Side-chain replacements in a minibinder for a nucleotidyltransferase family protein

The target is a nucleotidyltransferase family protein.

Target sequence: MQLTTKEDIAAIIKQDEWMMNILRLVRELHLPDWWIGAGFVRSKVWDYLHEYKKRTPLPDIDVIYFDKADLSEEIEEKYQEQLRNMMLEETWSVTNQARMHTFKGDDPYTSAEEGLSRWVEIPTCVGARLTDNDQIEICAPWGVEDLVNLIVRPNPHCRDNPDSFHQRMQQKNWQKIWPRLRIITPK

Starting binder sequence: NDEDEDYVNLRFYVRMSKKDAIKLVRELRKRLRRLFGELQVVRLSFAEGGENYYEIKIMVWKVFFDSEEELRRYVEKVKKEASEFIREFIARQ

The two are predicted to dock like this:
């Protein structure tokens, strides 16, 4: 099996009823500039490329959005509670990327995509959303090449501390789940 | 405990409000991740038995263990920690 483009990724998501239901649920929140990021797309692509018949369970579903008008954690928790009320069994994380730059020492972001571009691994810097017209959009500020070629390497913006990437690879043990992954370890 | 092809499943049942069950699972997930890393997934669901009755399922990935002995030893550690944490959480409520 082979994937090359954002359109190829969108096509496999469209055929996945569980992912489409998740996307529909999140769309109902009407969040500004939203994506479901990280493992949602990443694990689907890796499961598909390994020809797995069962979905690898996600530890969480990372919903992101961008709203300068309300930076409070209370509104994030309200959205998380709404999602839990609709689908209890999943672990939801809802974060406003407009407030996240301070945790990384960055200048303020201008979009949820820019916030996503700062996550630890290139294949983690991906997201999906569902438009009002039921079209799947893929966000990949660093492209999808690493993701679809099973390459795991650190985000260029996270070159500040290679220990962060190393610790995350030790914690995640992704090669046990997806043995064809190639992890590119910085020194 | 029960088992499927990919996981050993630990199941715990609690009677408490939905809000408290969600808080319990959130804190339990943090505790287990800190102690054991990400070798398990924690799920919360409604249980049969009336209102405010929940199942907490901890799914331990078999693929991370080289032998049945290592798996069983790990499962027992997770079970012990989870049992103690749940008891402590209930006692604090």
């Amino acid at each position: 099996m082979q994937l090359t483009t954002k359109e190829d990724i969108a096509a496999i998501i469209k055929q996945d009823e569980w992912m489409m239901n998740i996307l529909r649920l999140v769309r109902e929140l009407h969040l500004p500039d939203w994506w479901i990021g990280a493992g949602f797309v990443r694990s689907k692509v890796w499961d598909y490329l390994h020809e797995y018949k069962k979905r690898t369970p996600l530890p969480d579903i990372d919903v992101i959005y961008f709203d300068k008008a309300d930076l409070s954690e209370e509104i994030e928790e309200k959205y998380q509670e709404q999602l839990r009320n609709m689908m209890l069994e999943e672990t939801w994380s809802v974060t406003n990327q407009a407030r996240m730059h301070t945790f990384k020492g960055d200048d303020p972001y201008t979009s949820a995509e820019e916030g996503l571009s700062r996550w630890v691994e290139i294949p983690t810097c991906v997201g999906a959303r569902l438009t009002d017209n039921d079209q799947i959009e893929i966000c990949a500020p660093w492209g999808v090449e690493d993701l679809v070629n099973l390459i795991v390497r650190p985000n260029p913006h996270c070159r500040d501390n290679p220990d962060s990437f190393h610790q995350r690879m030790q914690q995640k043990n992704w090669q046990k789940i997806w043995p064809r992954l190639r992890i590119i370890t910085p020194k | 405990n029960d088992e499927d092809e990919d996981y050993v499943n630990l199941r715990f049942y609690v009677r408490m409000s939905k809000k408290d069950a969600i808080k319990l699972v959130r804190e339990l997930r943090k505790r287990l991740r800190r102690l054991f890393g990400e070798l398990q997934v924690v799920r919360l669901s409604f249980a049969e038995g009336g209102e405010n009755y929940y199942e907490i399922k901890i799914m331990v990935w078999k693929v991370f263990f080289d032998s049945e002995e290592e798996l069983r030893r790990y499962v027992e550690k997770v079970k012990k920690e989870a049992s103690e944490f749940i008891r402590e959480f209930i006692a604090r409520q």

Nothing here has been measured: all structures and effects on binding are a model's predictions.

Step 1. Problem: What does Y to I at binder position 54 do? Solution: Predicted affinity falls, and the starting sequence remains the working design. Y54, on the third strand, rests against the target's L88. The shorter isoleucine may not reach that leucine, but the variant cannot be placed on the target reliably.

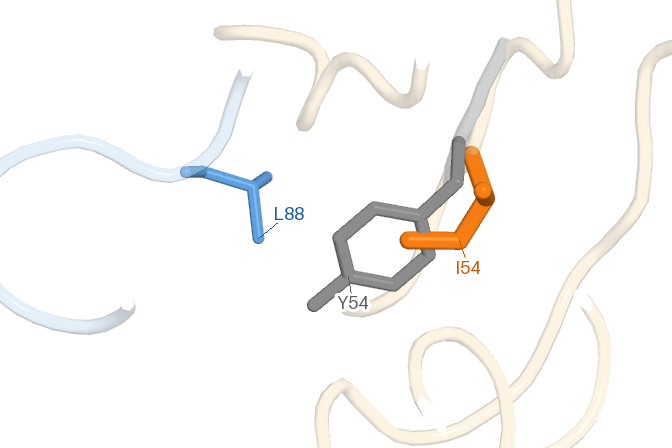
Y to I at position 54 near target L88, overlaid on the earlier design's pose, with the old side chain gray, the new one orange and the target residue blue. The close-ups each come from a single predicted structure, whose polar contacts are dashed; only those that persist from model to model count as bonds in the text.

Step 2. Problem: How does V to H at position 25 fare? Solution: The replacement is predicted to be helpful and joins the working design. Valine, on the first helix, has no lasting contact with the target. Histidine hydrogen-bonds to target R84 and leans on T91, which seems to outweigh the loss of binder R29's hydrogen bond to that threonine.

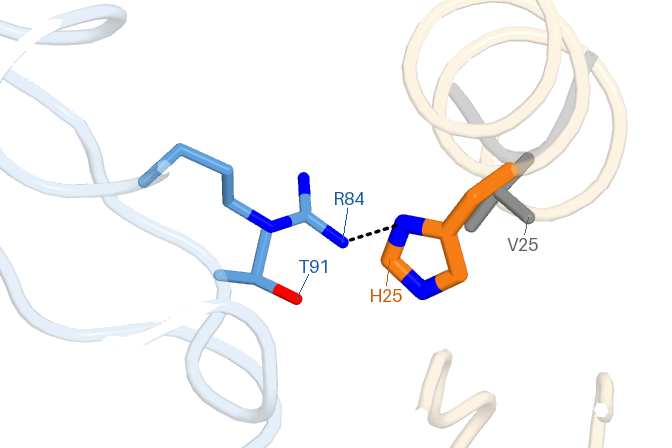
V to H at position 25, with target R84 and T91.

Step 3. Problem: What follows from Y to F at position 7? Solution: Computed binding goes up, so F7 is kept. Both rings sit against target P57 from the first strand, and dropping the hydroxyl may suit the nonpolar proline. A salt bridge also appears between binder E5 and target K54, though it comes and goes across the variants.

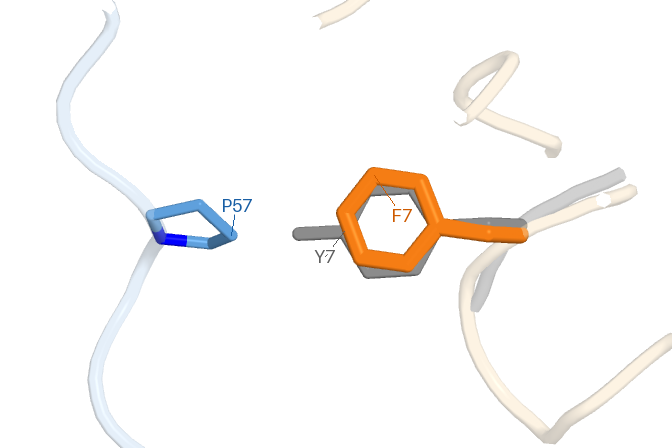
Y to F at position 7, beside target P57.

Step 4. Problem: What about F to L at position 64, in a loop? Solution: Predicted affinity holds about level, and F64 stays. Phenylalanine lies against target N173, K176 and I177. Leucine gives up I177 but keeps the other two and adds a backbone hydrogen bond to K176, perhaps an even trade.

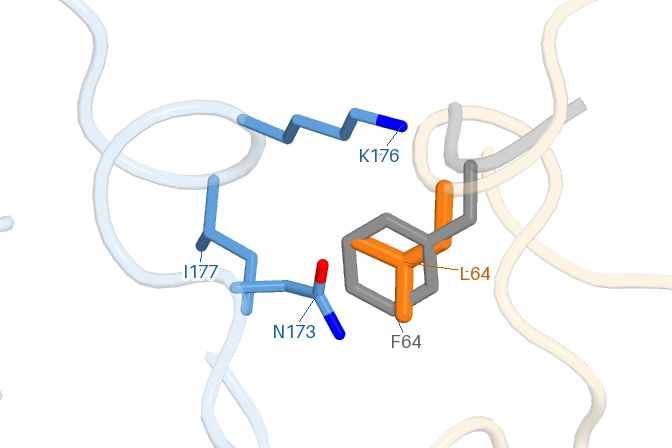
F to L at position 64, with target N173, K176 and I177.

Step 5. Problem: What is the effect of R to N at position 43? Solution: It is predicted to be harmful, and arginine stays. From the second strand, R43 forms a salt bridge with target E90 and a hydrogen bond to the backbone of E89. Short, neutral asparagine only grazes E89, suggesting that reach or charge matters here.

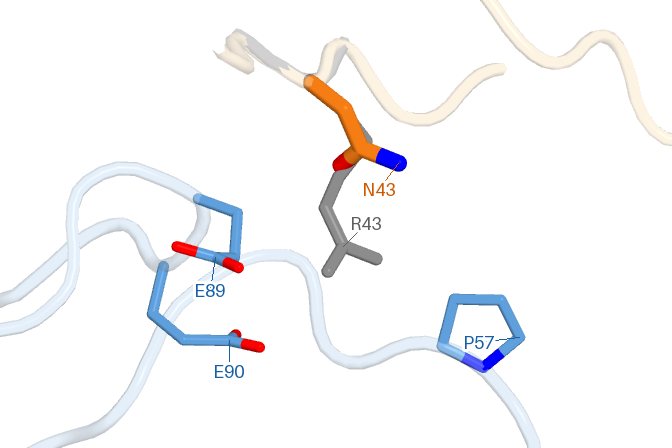
R to N at position 43, with target P57, E89 and E90.

Step 6. Problem: How does the design respond to F to R at position 7? Solution: Computed binding goes down sharply, and F7 is retained. The ring that covers target P57 gives way to a flexible, charged side chain, probably a poor partner for proline. The variant's pose is too uncertain to show its new contacts.

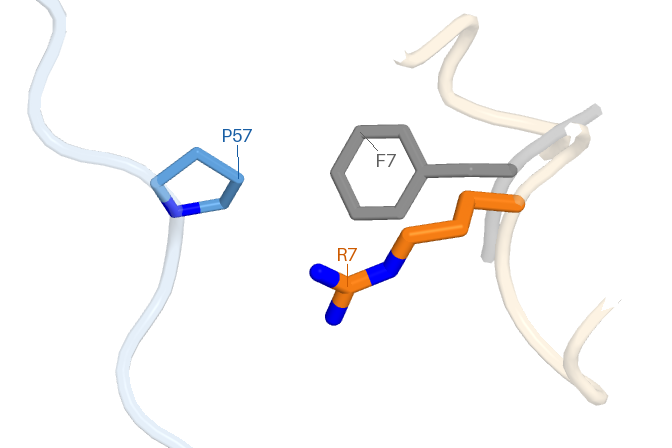
F to R at position 7, near target P57.

Step 7. Problem: What happens with H to S at position 25? Solution: Predicted affinity falls steeply, so the working design keeps H25. The hydrogen bond to target R84 disappears, and serine finds no stable partner. Although polar, it is probably too short to span the gap.

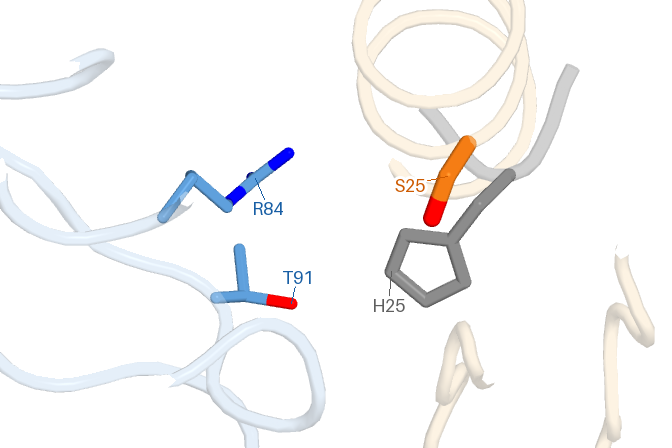
H to S at position 25, with target R84 and T91.

Step 8. Problem: Where does R to W at position 43 lead? Solution: The replacement is predicted to be very harmful and is dropped. Tryptophan presses against target E89 and E90 but makes neither arginine's hydrogen bond nor its salt bridge. A bulky neutral ring appears ill suited to this acidic patch.

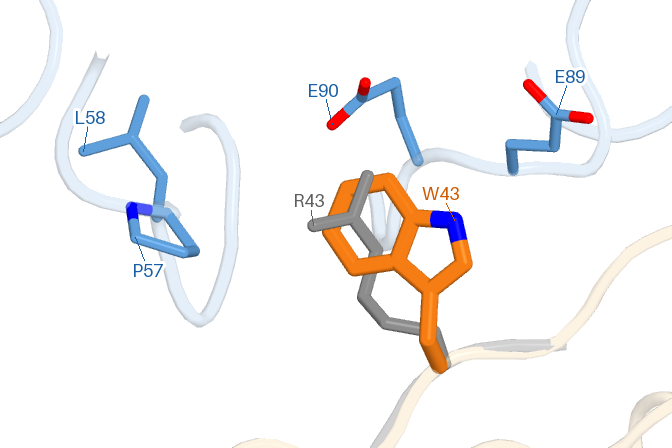
R to W at position 43, with target P57, L58, E89 and E90.

Step 9. Problem: And R to K at position 43? Solution: This is predicted to be harmless, but with no clear gain R43 stays. Lysine preserves the salt bridge with target E90 and hydrogen-bonds to the target backbone at L58 instead of E89. A long, positive side chain seems to be what this site prefers.

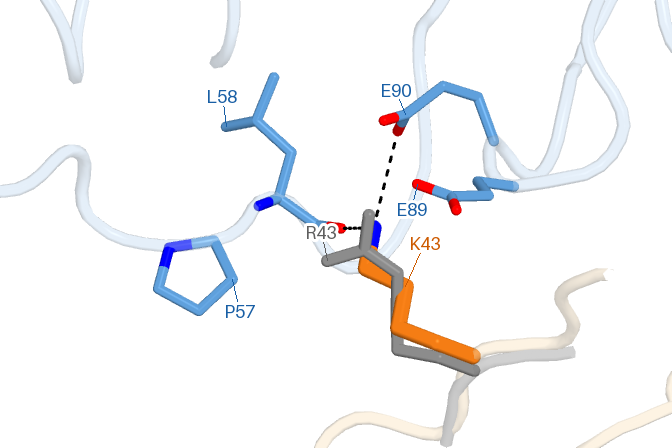
R to K at position 43, with target P57, L58, E89 and E90.

Step 10. Problem: What do R to Q at position 29 and F to W at position 64 do together? Solution: Computed binding goes down a long way, and neither is kept. On the first helix, glutamine trades arginine's salt bridge with target D60 and hydrogen bond to the P59 backbone for a hydrogen bond to T91. Tryptophan stays against target K176 and adds a backbone hydrogen bond there, but loses N173 and I177. Either replacement, or both, could be responsible.

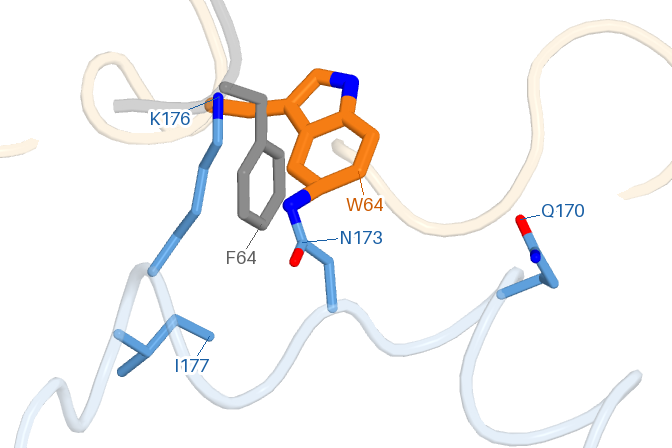
F to W at position 64, with target Q170, N173, K176 and I177.

Step 11. Problem: How do V to I at position 41 and F to R at position 46 fare as a pair? Solution: Predicted affinity rises, and both second-strand replacements enter the working design. Where valine only brushes target P57 and L58, isoleucine settles against P57, as binder M59 now does too. Arginine at 46 loses most of phenylalanine's contact with target L88. Meanwhile, binder R43 loses its salt bridge with target E90 and shifts its hydrogen bond from the backbone of E89 to that of L58. Closer packing around the proline may explain the gain, but neither replacement is tested alone.

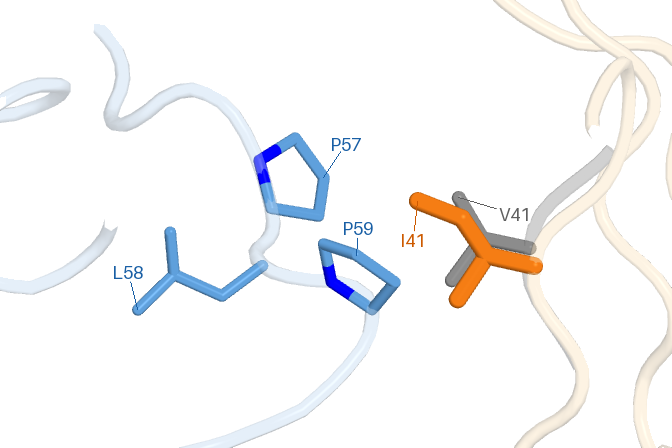
V to I at position 41, with target P57, L58 and P59.

Step 12. Problem: What comes of H to Q at position 25? Solution: Computed binding is essentially unchanged, and H25 remains. Glutamine keeps the hydrogen bond to target R84 and forms another to T91, where histidine simply makes close contact. Similar reach and polarity probably let it stand in.

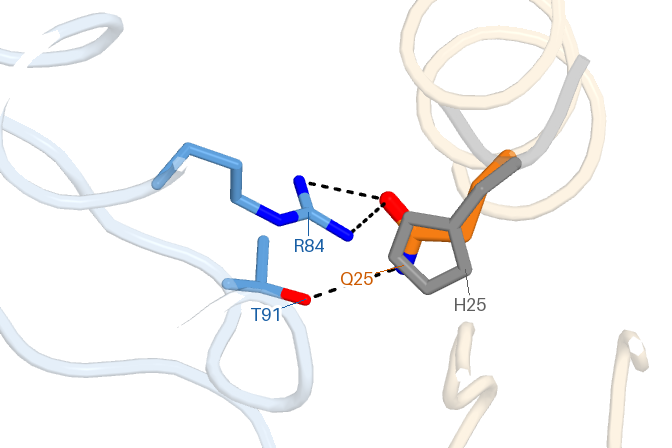
H to Q at position 25, with target R84 and T91.

Step 13. Problem: What does W to L at position 61 bring? Solution: Predicted affinity falls, so tryptophan stays. From the third strand, its broad ring system spans target T56, P57 and I177. Leucine only just reaches I177, and binder M59 loses its contact with target P57. The smaller side chain apparently cannot cover this surface.

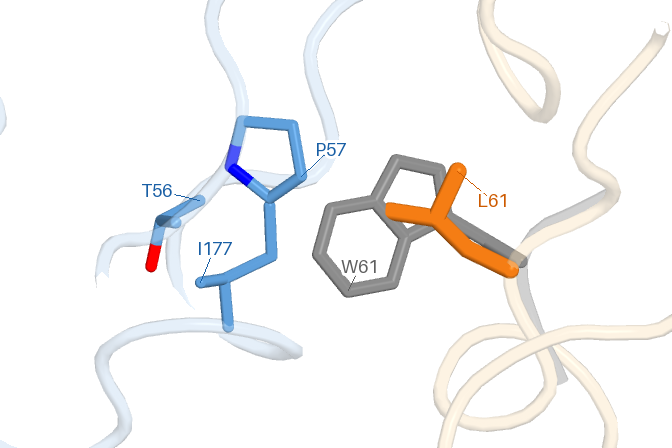
W to L at position 61, with target T56, P57 and I177.

Step 14. Problem: How about I to F at position 41? Solution: The replacement is predicted to be harmful, and I41 is retained. Phenylalanine extends the contact from target P57 to L58 and P59, but binder M59 and V63 come away from target P57 and K176, respectively. The ring may win its extra contacts at the expense of the surrounding fit.

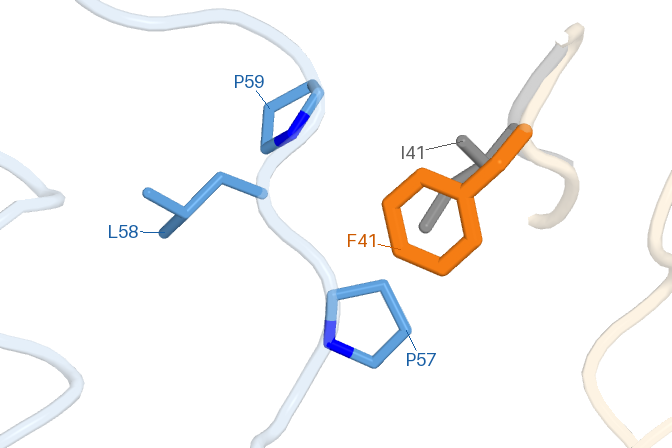
I to F at position 41, with target P57, L58 and P59.

Step 15. Problem: What if H to S at position 25 is combined with F to L at position 64? Solution: Computed binding goes down, and the pair is set aside. Serine loses target T91 and merely skims R84, while leucine again exchanges target I177 for a backbone hydrogen bond to K176. Steps 4 and 7 point to serine as the likelier cause, although they use an earlier working design.

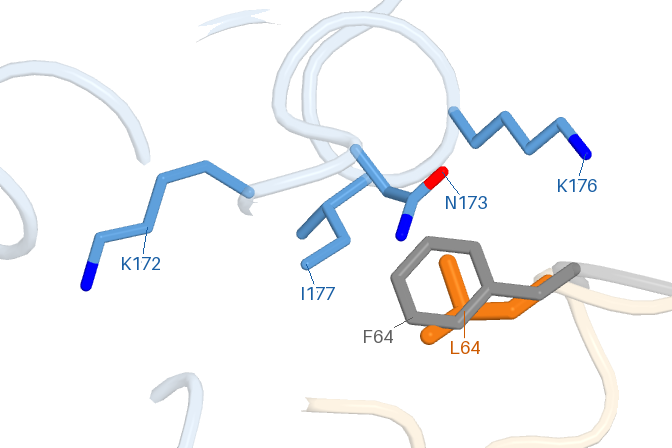
F to L at position 64, with target K172, N173, K176 and I177.

Step 16. Problem: What results from R to Q at position 72? Solution: Predicted affinity stays about the same, and R72 is left in place. Neither side chain makes a lasting target contact from this spot on the second helix, which probably explains the indifference.

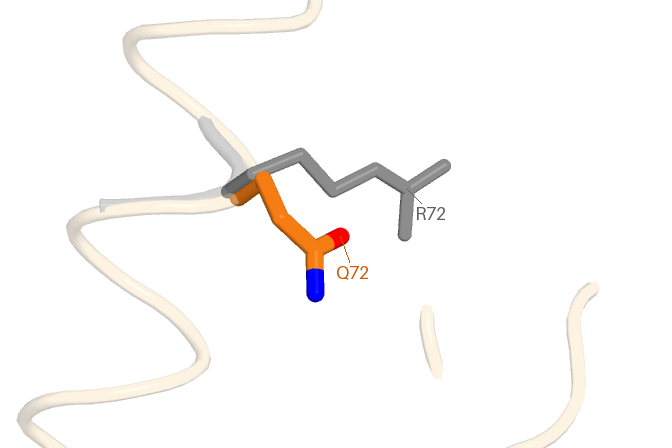
R to Q at position 72, with no target residue near enough to draw.

The best design overall is the one from step 11, carrying F7, H25, I41 and R46. Its predicted binding is far better than that of the starting sequence, and its interface is modelled with confidence.

Final binder sequence: NDEDEDFVNLRFYVRMSKKDAIKLHRELRKRLRRLFGELQIVRLSRAEGGENYYEIKIMVWKVFFDSEEELRRYVEKVKKEASEFIREFIARQ

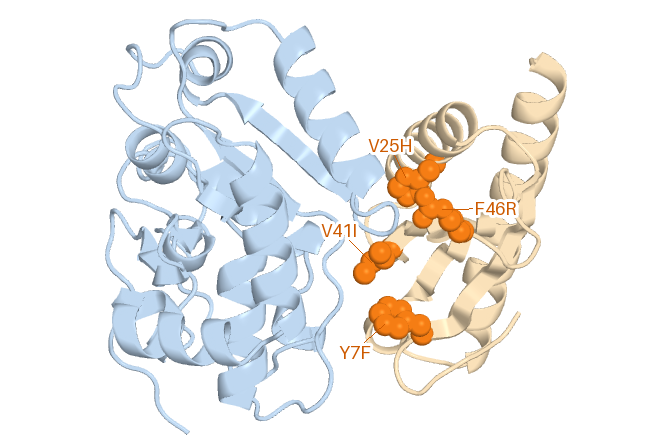
The final complex, with the target pale blue, the binder pale orange and the side chains that differ from the start as orange spheres.

The predictions favor a binder that surrounds target P57 with nonpolar side chains: phenylalanine at 7, tryptophan at 61 and isoleucine at 41, supported by M59. Isoleucine's advantage over valine is seen only together with R46. Against target L88, tyrosine is preferred to isoleucine at binder position 54, while either phenylalanine or leucine at 64 serves beside target N173 and K176.

Polar contacts appear to need reach. Binder position 25 does best with histidine or glutamine to meet target R84. Position 43 favors arginine or lysine near target E89 and E90, even though the final design lacks that salt bridge. Binder R29 pairs with target D60 and looks worth keeping, but its contribution is never isolated.

The predictions argue most strongly against arginine at binder position 7, serine at 25, tryptophan at 43, and the combination of Q29 with W64. They also disfavor shortening 43 to asparagine, shrinking 61 to leucine and enlarging 41 to phenylalanine.